# Shaping a nanobody to the loops of a Proteus cupin

A surface built from loops, rich in histidine and proline and bordered by charges of both signs, poses a mixed chemical problem. A binder must cover rings and nonpolar patches while finding partners for the polar groups it buries. Here the surface belongs to a cupin domain-containing protein from Proteus, and the binder is a nanobody (VHH). All structures and outcomes below are computational predictions, and none has been measured.

Target sequence: MNNKIKKEINMSFFLDKEIEIEKVELGITRKILSRSKNMMVVKVFFDKDIEGKKHTHPHEQMVYILSGRFEYYIENESRILNKGDSVYIASGKYHYCKSLSEGVLLDIFTPSREDFIY

Starting nanobody: QVQLVETGGGSVQAGDSLTLSCAASERTFSRPVLGWYRQVPGKEREPVAALFWNFGYTNYADSVEGRFTISRDNAKNTMYLRMSSLKPEDTAVYYCAALEPGPYYGGDLYWGQGTQVTVSS

Structure prediction before any mutation:
């Protein structure tokens, strides 16, 4: 059976324990979780006192804080975020964050970040 | 580094059409995510259109949907924005952009220098 084709077409379940961590940057790792062409969920792990690179992309993005404390910057605004807080980032808005503790967040994209895959 | 160069801007009247082109300095314009943005002086740069090549999707800002079309010609290594039924509100500097793939956080948009479009009533 061609598992890759079957997973791409019909896969519904993405088990965290079966997904390998990827290095992103010094102090930042991630797991690409569930996805389709139109949506992607990524879990991102930050060491303490790490500043992610300021960037932008055409994808809309939401962020949900699973644990820890972050300062999140969107264009000229920033906010301190704690567990349970969330963010919406419109297409083309510059954004980045600083981890103020060890922390974990979810990034949710529409459409999927094909640049993470290819 | 890739250099992106926009051409095709100019002054036109409301109702006219105009096609912008974006050429890359590399021989292959193979970035999977491409876009057009525009900026009016004193305002933030805003999205106009995006092309997600590997997934076959395009997105448009509400204000241009039905009037603008983004496309890519791989043989000519060029991206286009065909703008029809232009309105004075479309007056702006238009920037092409490509998502630079990178090992970190997925890269960042790489911008052209911009081309002016002016639409008179």

Residues are numbered sequentially along each chain, without an antibody numbering scheme. In the starting model, the nanobody's CDR1 and CDR2 loops lie over target Pro58, His59 and Glu114, CDR3 runs along target His55 and Thr56, and the framework meets the target from Ser91 to Tyr94. Every edit is made in the nanobody, and each candidate is compared with the incumbent, the best design so far.

## Phe55Leu, Tyr57Ile and Pro103Arg

In CDR2, Phe55 rests against target Lys37, Ser112 and Glu114, while Tyr57 contacts target Lys37 and hydrogen-bonds to Asn38. Pro103, in CDR3, only grazes target Val24. Replacing all three is computed to be favorable, and this candidate becomes the incumbent.

Leu55 keeps Lys37 and Glu114 as neighbors and adds a backbone hydrogen bond to Lys37. Ile57 lies against Lys37 and target Pro111, and Arg103 remains peripheral. Smaller aliphatic side chains may let CDR2 settle more closely, although no single edit can take the credit.

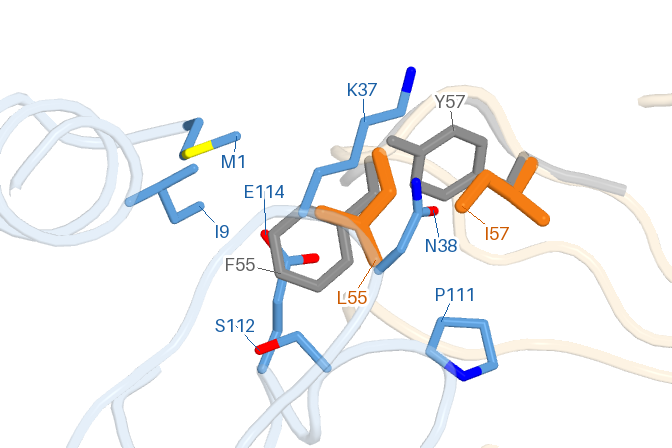
Phe55Leu and Tyr57Ile near target Lys37, Asn38, Pro111 and Glu114, with old side chains in gray, new ones in orange and target residues in blue. Only one of the repeated predictions is pictured each time, with dashes for its possible hydrogen bonds; the text goes by what most predictions agree on, which may be fewer bonds.

## Phe52Ser

Phe52, in CDR2, lies against target Pro58, His59 and Pro111. Serine in its place is predicted to be severely damaging, and no reliable complex emerges. Aromatic faces pair well with proline and histidine rings, and serine is probably too small and polar to cover them.

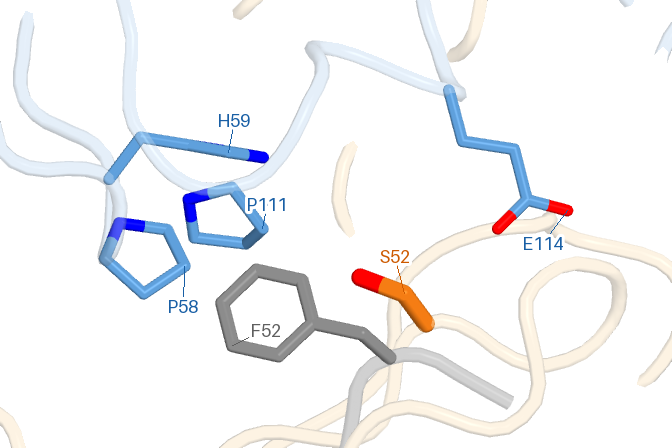
Phe52Ser beside target Pro58, His59 and Pro111.

## Tyr105Phe and Leu109Gly

In CDR3, Tyr105 nestles among target Ile28, Val44, Phe46 and His55, with a backbone hydrogen bond to Glu25. Leu109 leans on target Thr56. Together, the edits are expected to hurt badly.

The model cannot place this candidate with confidence. The missing hydroxyl could be responsible, as could the lost packing and added flexibility that come with glycine.

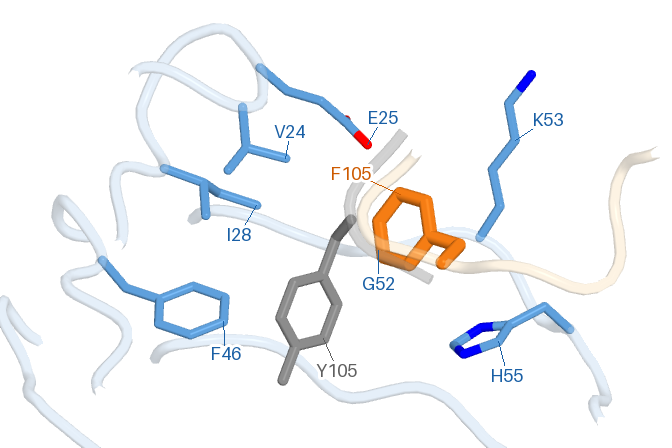
Tyr105Phe among target Glu25, Ile28, Phe46 and His55.

## Phe52Thr and Tyr105Val

This candidate replaces both the ring on target Pro58, His59 and Pro111 and the ring beside target Ile28, Phe46 and His55. The pair is computed to be strongly unfavorable, with no dependable binding geometry. Short, branched side chains probably fill neither space. Given the serine result, the edit at position 52 might suffice to explain the loss.

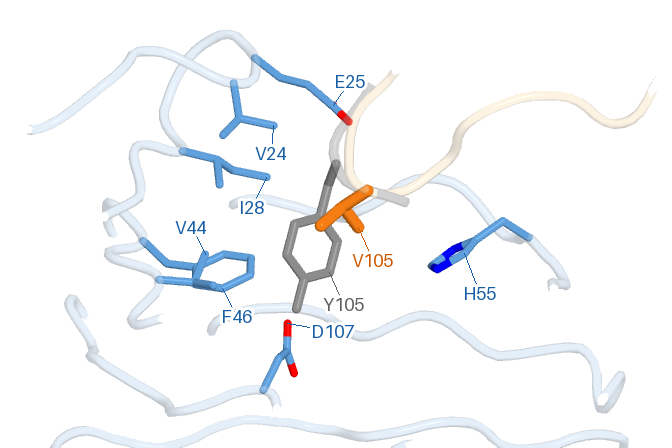
Tyr105Val near target Ile28, Val44, Phe46 and His55.

## Asn59Ser

The nanobody's Asn59, in CDR2, just brushes target Pro111. Serine is predicted to be tolerated, with no clear gain, so the incumbent stays. The new residue has no persistent partner, which suggests that this position contributes little.

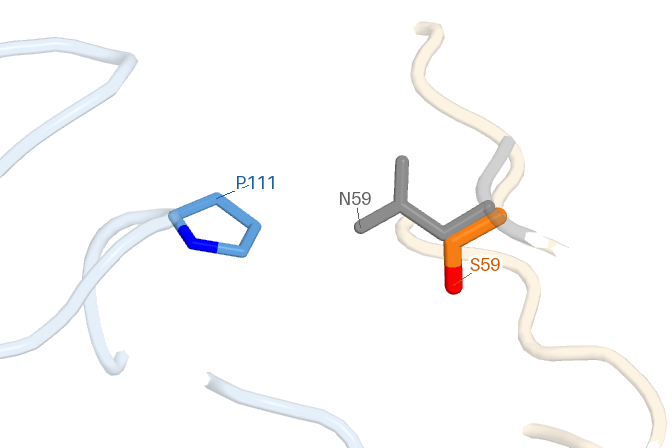
Asn59Ser near target Pro111.

## Val33His, Ala50Tyr and Tyr104Lys

Val33, in CDR1, contacts target Pro58 and His59. Ala50, in CDR2, also touches Pro58, and Tyr104, in CDR3, rests on target Lys53. The combination is expected to hurt.

His33 hydrogen-bonds to His59 and Tyr50 reaches target Ser91 and Gly92, but Lys104 makes only glancing contacts. Meanwhile, the nanobody's Leu55 leaves target Glu114 and Ile57 leaves Pro111. The added bulk may disturb CDR2, or the ring at position 104 may be missed.

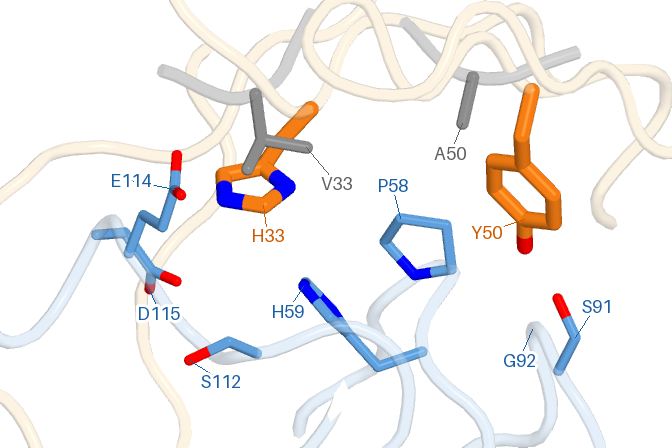
Val33His and Ala50Tyr near target Pro58, His59, Ser91 and Gly92.

## Phe52Trp, Tyr104Pro and Gly106Ala

Phe52 covers target Pro58, His59 and Pro111, Tyr104 meets target Lys53, and the backbone of Gly106 hydrogen-bonds to target Arg113. Changing all three is predicted to be highly damaging, and the binding mode becomes uncertain. Tryptophan may be too large, while proline and alanine both restrict the shapes open to CDR3. These causes cannot be separated.

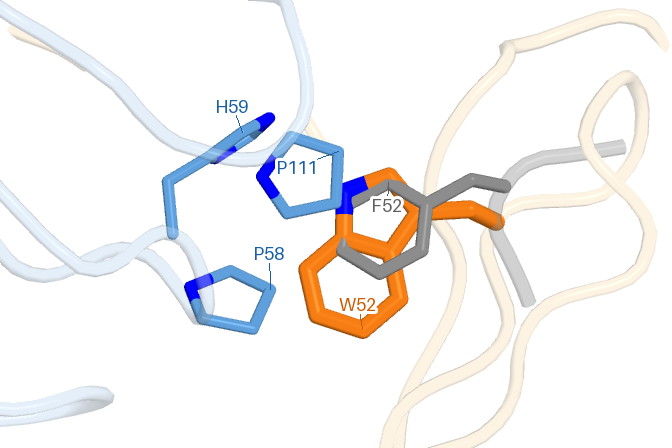
Phe52Trp beside target Pro58, His59 and Pro111.

## Phe52Tyr

Here a hydroxyl is added to the ring that covers target Pro58, His59 and Pro111. The edit is computed to be roughly neutral and is not carried forward. Tyr52 preserves the packing and hydrogen-bonds to the backbone of Pro58. That bond may merely repay the cost of taking the hydroxyl out of water.

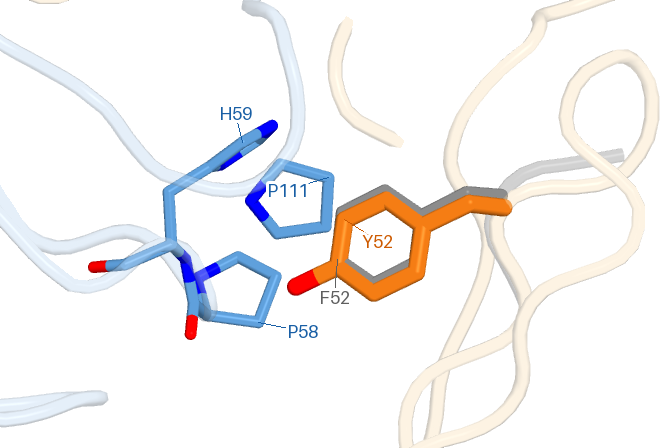
Phe52Tyr with target Pro58, His59 and Pro111.

## Ile57Leu

Ile57, in CDR2, bridges target Lys37 and Pro111. Its isomer is predicted to be tolerated, leaving the incumbent in place. Leu57 retains only the Pro111 contact, and the nanobody's Leu55 now joins it there. Nonpolar cover for this proline seems to matter more than the exact branching.

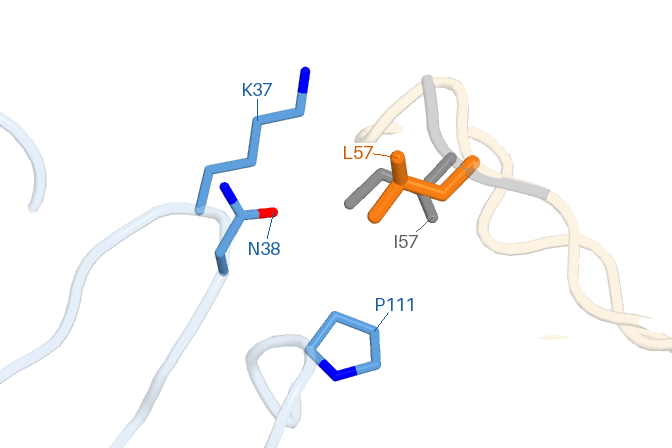
Ile57Leu near target Lys37, Asn38 and Pro111.

## Phe52Ile

An aliphatic side chain now replaces the ring on target Pro58, His59 and Pro111. The result is computed to be unfavorable. Ile52 reaches only Pro111, and the nanobody's Ile57 loses its own contact with that proline. Hydrophobicity alone appears insufficient, since spanning all three target residues probably takes a broad, flat face.

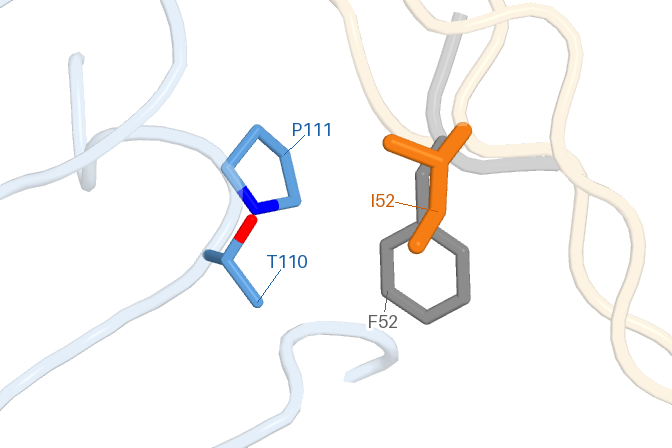
Phe52Ile near target Thr110 and Pro111, with the old binder laid onto the new pose.

## Asn54Arg

In the incumbent, Asn54 of CDR2 touches target Met1. Arginine is expected to help, and this candidate takes over as incumbent.

Arg54 only skims target Glu114 and Tyr118, while a salt bridge appears elsewhere, between the nanobody's Asp108 and target Lys53. That bridge also forms with the neutral Asn59Ser and Ile57Leu edits, so the contacts do not readily explain the gain. A positive charge near acidic Glu114 is one plausible contribution.

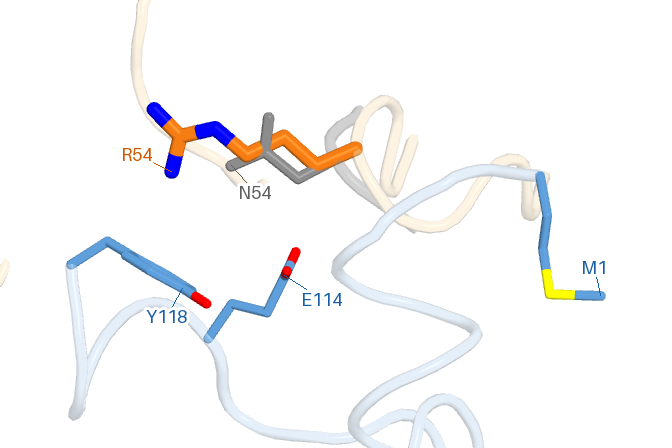
Asn54Arg near target Met1, Glu114 and Tyr118.

## Val33Ala and Leu99Tyr

Val33, in CDR1, now touches only target Pro58, and Leu99, in CDR3, only target Asp115. The two edits are predicted to be advantageous, and both pass into the new incumbent.

Ala33 stays on Pro58. Tyr99 lies against target His57, Pro58, His59 and Asp115, and hydrogen-bonds to Arg113 and Asp115. The nanobody also shifts, so that its framework Tyr37 hydrogen-bonds to target Ser91. Tyrosine plausibly suits this spot by offering a ring to the histidine-rich loop and a hydroxyl to the charged residues. Alanine may make room for it.

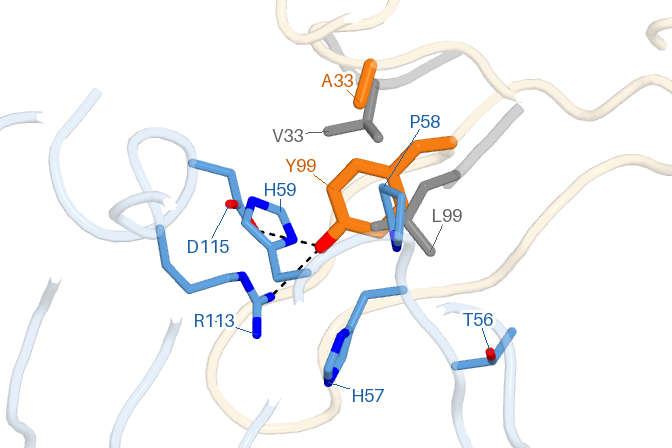
Leu99Tyr and Val33Ala near target His57, Pro58, His59, Arg113 and Asp115, with the old binder laid onto the new pose.

## Pro32Thr and Tyr99Leu

Pro32, in CDR1, has no lasting target contact, whereas Tyr99 links target His57, Pro58 and His59 to Arg113 and Asp115. Replacing both is expected to hurt greatly.

Thr32 scarcely reaches Asp115, and Leu99 contacts His57 and Asp115 without hydrogen bonding. The nanobody moves, breaking its Tyr37 bond to target Ser91 and its Glu44 salt bridge to target Lys93. Loss of the tyrosine is the likelier cause, though a second edit accompanies it.

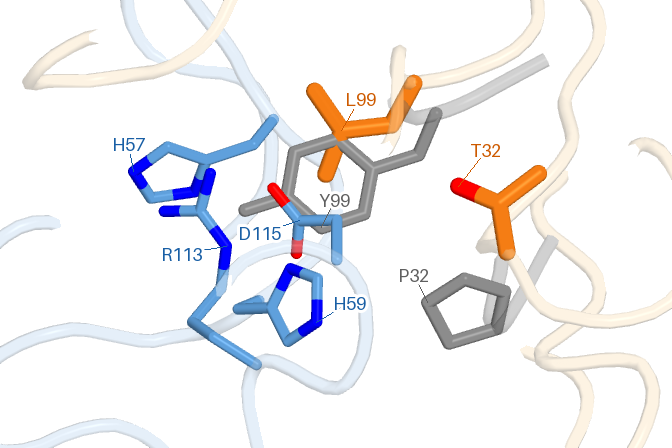
Tyr99Leu and Pro32Thr near target His57, His59, Arg113 and Asp115, with the old binder laid onto the new pose.

## Tyr99Leu

This candidate changes only Tyr99, with its packing on the target's histidine-rich loop and its bonds to Arg113 and Asp115. The reversion is computed to be strongly unfavorable.

Leu99 still touches His57, Pro58 and Asp115, but loses His59 and both hydrogen bonds. Further along CDR3, Gly107 no longer bonds to target Thr56, nor Asp108 to target Tyr94. The comparison isolates the value of tyrosine in the presence of Ala33, and suggests that it also steadies its own loop.

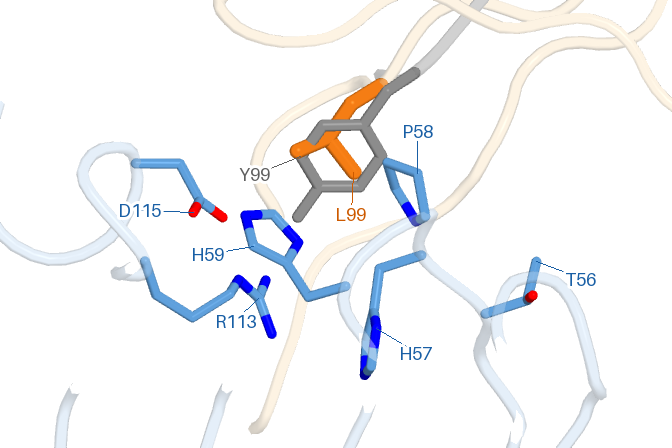
Tyr99Leu near target His57, Pro58, His59, Arg113 and Asp115.

## Phe52Tyr in the Tyr99 background

Phe52 still covers target Pro58, His59 and Pro111, now sharing the first two with Tyr99. In this setting, tyrosine at position 52 is predicted to be severely damaging.

Tyr52 keeps the packing but lacks its earlier bond to the Pro58 backbone. The nanobody shifts, and its Tyr37 leaves target Ser91 and Gly92. The hydroxyl may be harder to accommodate in this arrangement, which shows that a neutral result need not transfer between backgrounds.

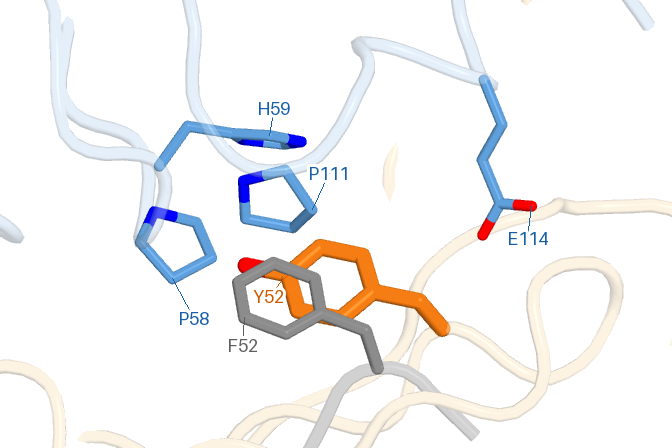
Phe52Tyr near target Pro58, His59, Pro111 and Glu114.

## Phe52Tyr and Tyr99Leu

Both rings that meet target Pro58 and His59 are edited, including the one bonded to target Arg113 and Asp115. This pairing is expected to hurt substantially.

Tyr52 regains its hydrogen bond to the Pro58 backbone, but Leu99 forms none, and the nanobody's Gly107 again parts from target Thr56. The recovered bond apparently cannot compensate for what Tyr99 supplies.

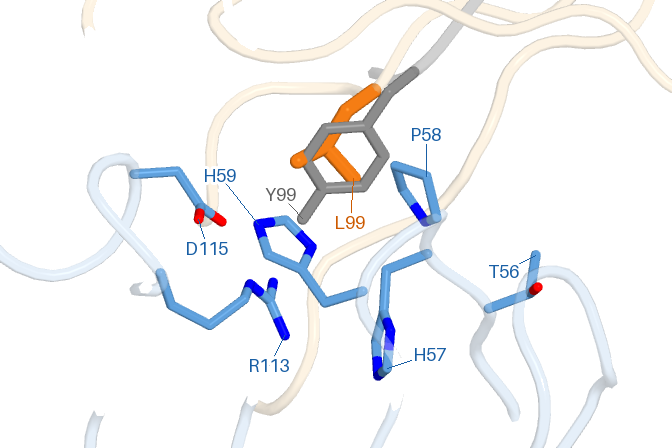
Tyr99Leu beside target Thr56, His57, Pro58, His59, Arg113 and Asp115.

## Tyr99Leu and Asp108Gly

In CDR3, Tyr99 hydrogen-bonds to target Arg113 and Asp115, and Asp108 to target Tyr94. Replacing the two is computed to be highly unfavorable.

Leu99 touches only Asp115, and Gly108 has no stable partner. Because Tyr99Leu alone already causes a large predicted loss, the separate worth of Asp108 remains unknown.

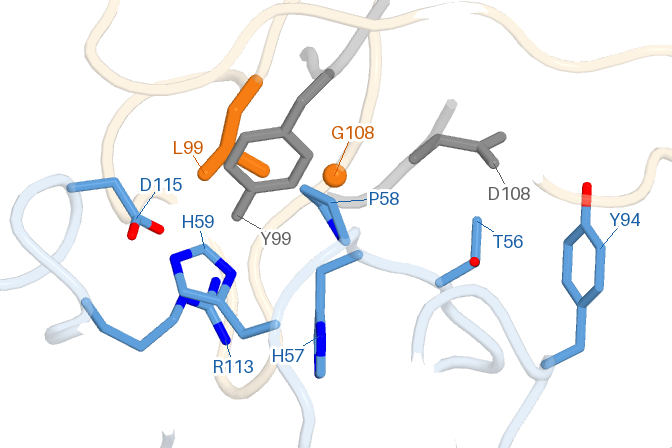
Tyr99Leu and Asp108Gly near target His57, Tyr94, Arg113 and Asp115.

## The resulting design

The best design is the incumbent established by Val33Ala and Leu99Tyr, which also carries Asn54Arg, Phe55Leu, Tyr57Ile and Pro103Arg. It is predicted to bind far better than the starting nanobody, and its interface is modelled with confidence.

Final nanobody: QVQLVETGGGSVQAGDSLTLSCAASERTFSRPALGWYRQVPGKEREPVAALFWRLGITNYADSVEGRFTISRDNAKNTMYLRMSSLKPEDTAVYYCAAYEPGRYYGGDLYWGQGTQVTVSS

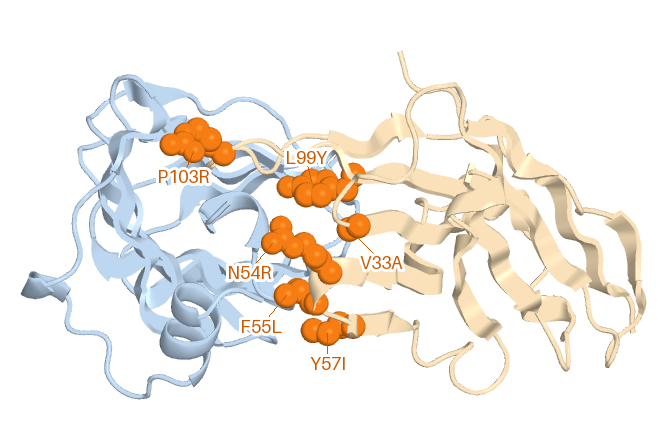
The whole final complex, with the target in pale blue, the binder in pale orange and the side chains that differ from the start as orange spheres.

## What this target asks of a binder

The predictions favor two aromatic residues against target Pro58 and His59. Phenylalanine at nanobody position 52 extends this cover to target Pro111, and tyrosine at 99 adds hydrogen bonds to target Arg113 and Asp115. Around them, the favored design has a small residue at 33, aliphatic residues at 55 and 57 near target Lys37 and Pro111, and arginine at 54 near target Glu114. Of these supporting choices, only the arginine was shown to help on its own in the predictions.

The modelled interface also draws on CDR3, where Tyr105 meets target Glu25 and His55, Gly107 and Leu109 meet target Thr56, and Asp108 bonds to target Tyr94. Framework Tyr37, Glu44 and Trp111 engage target Ser91, Lys93 and Tyr94, respectively. These contacts are sensible to preserve, although none was tested alone.

The predictions argue against small or aliphatic residues at 52, against tyrosine there once Tyr99 and Ala33 are present, and against returning 99 to leucine. More tentatively, they discourage added bulk at 33 and 50, and edits that change the flexibility of CDR3.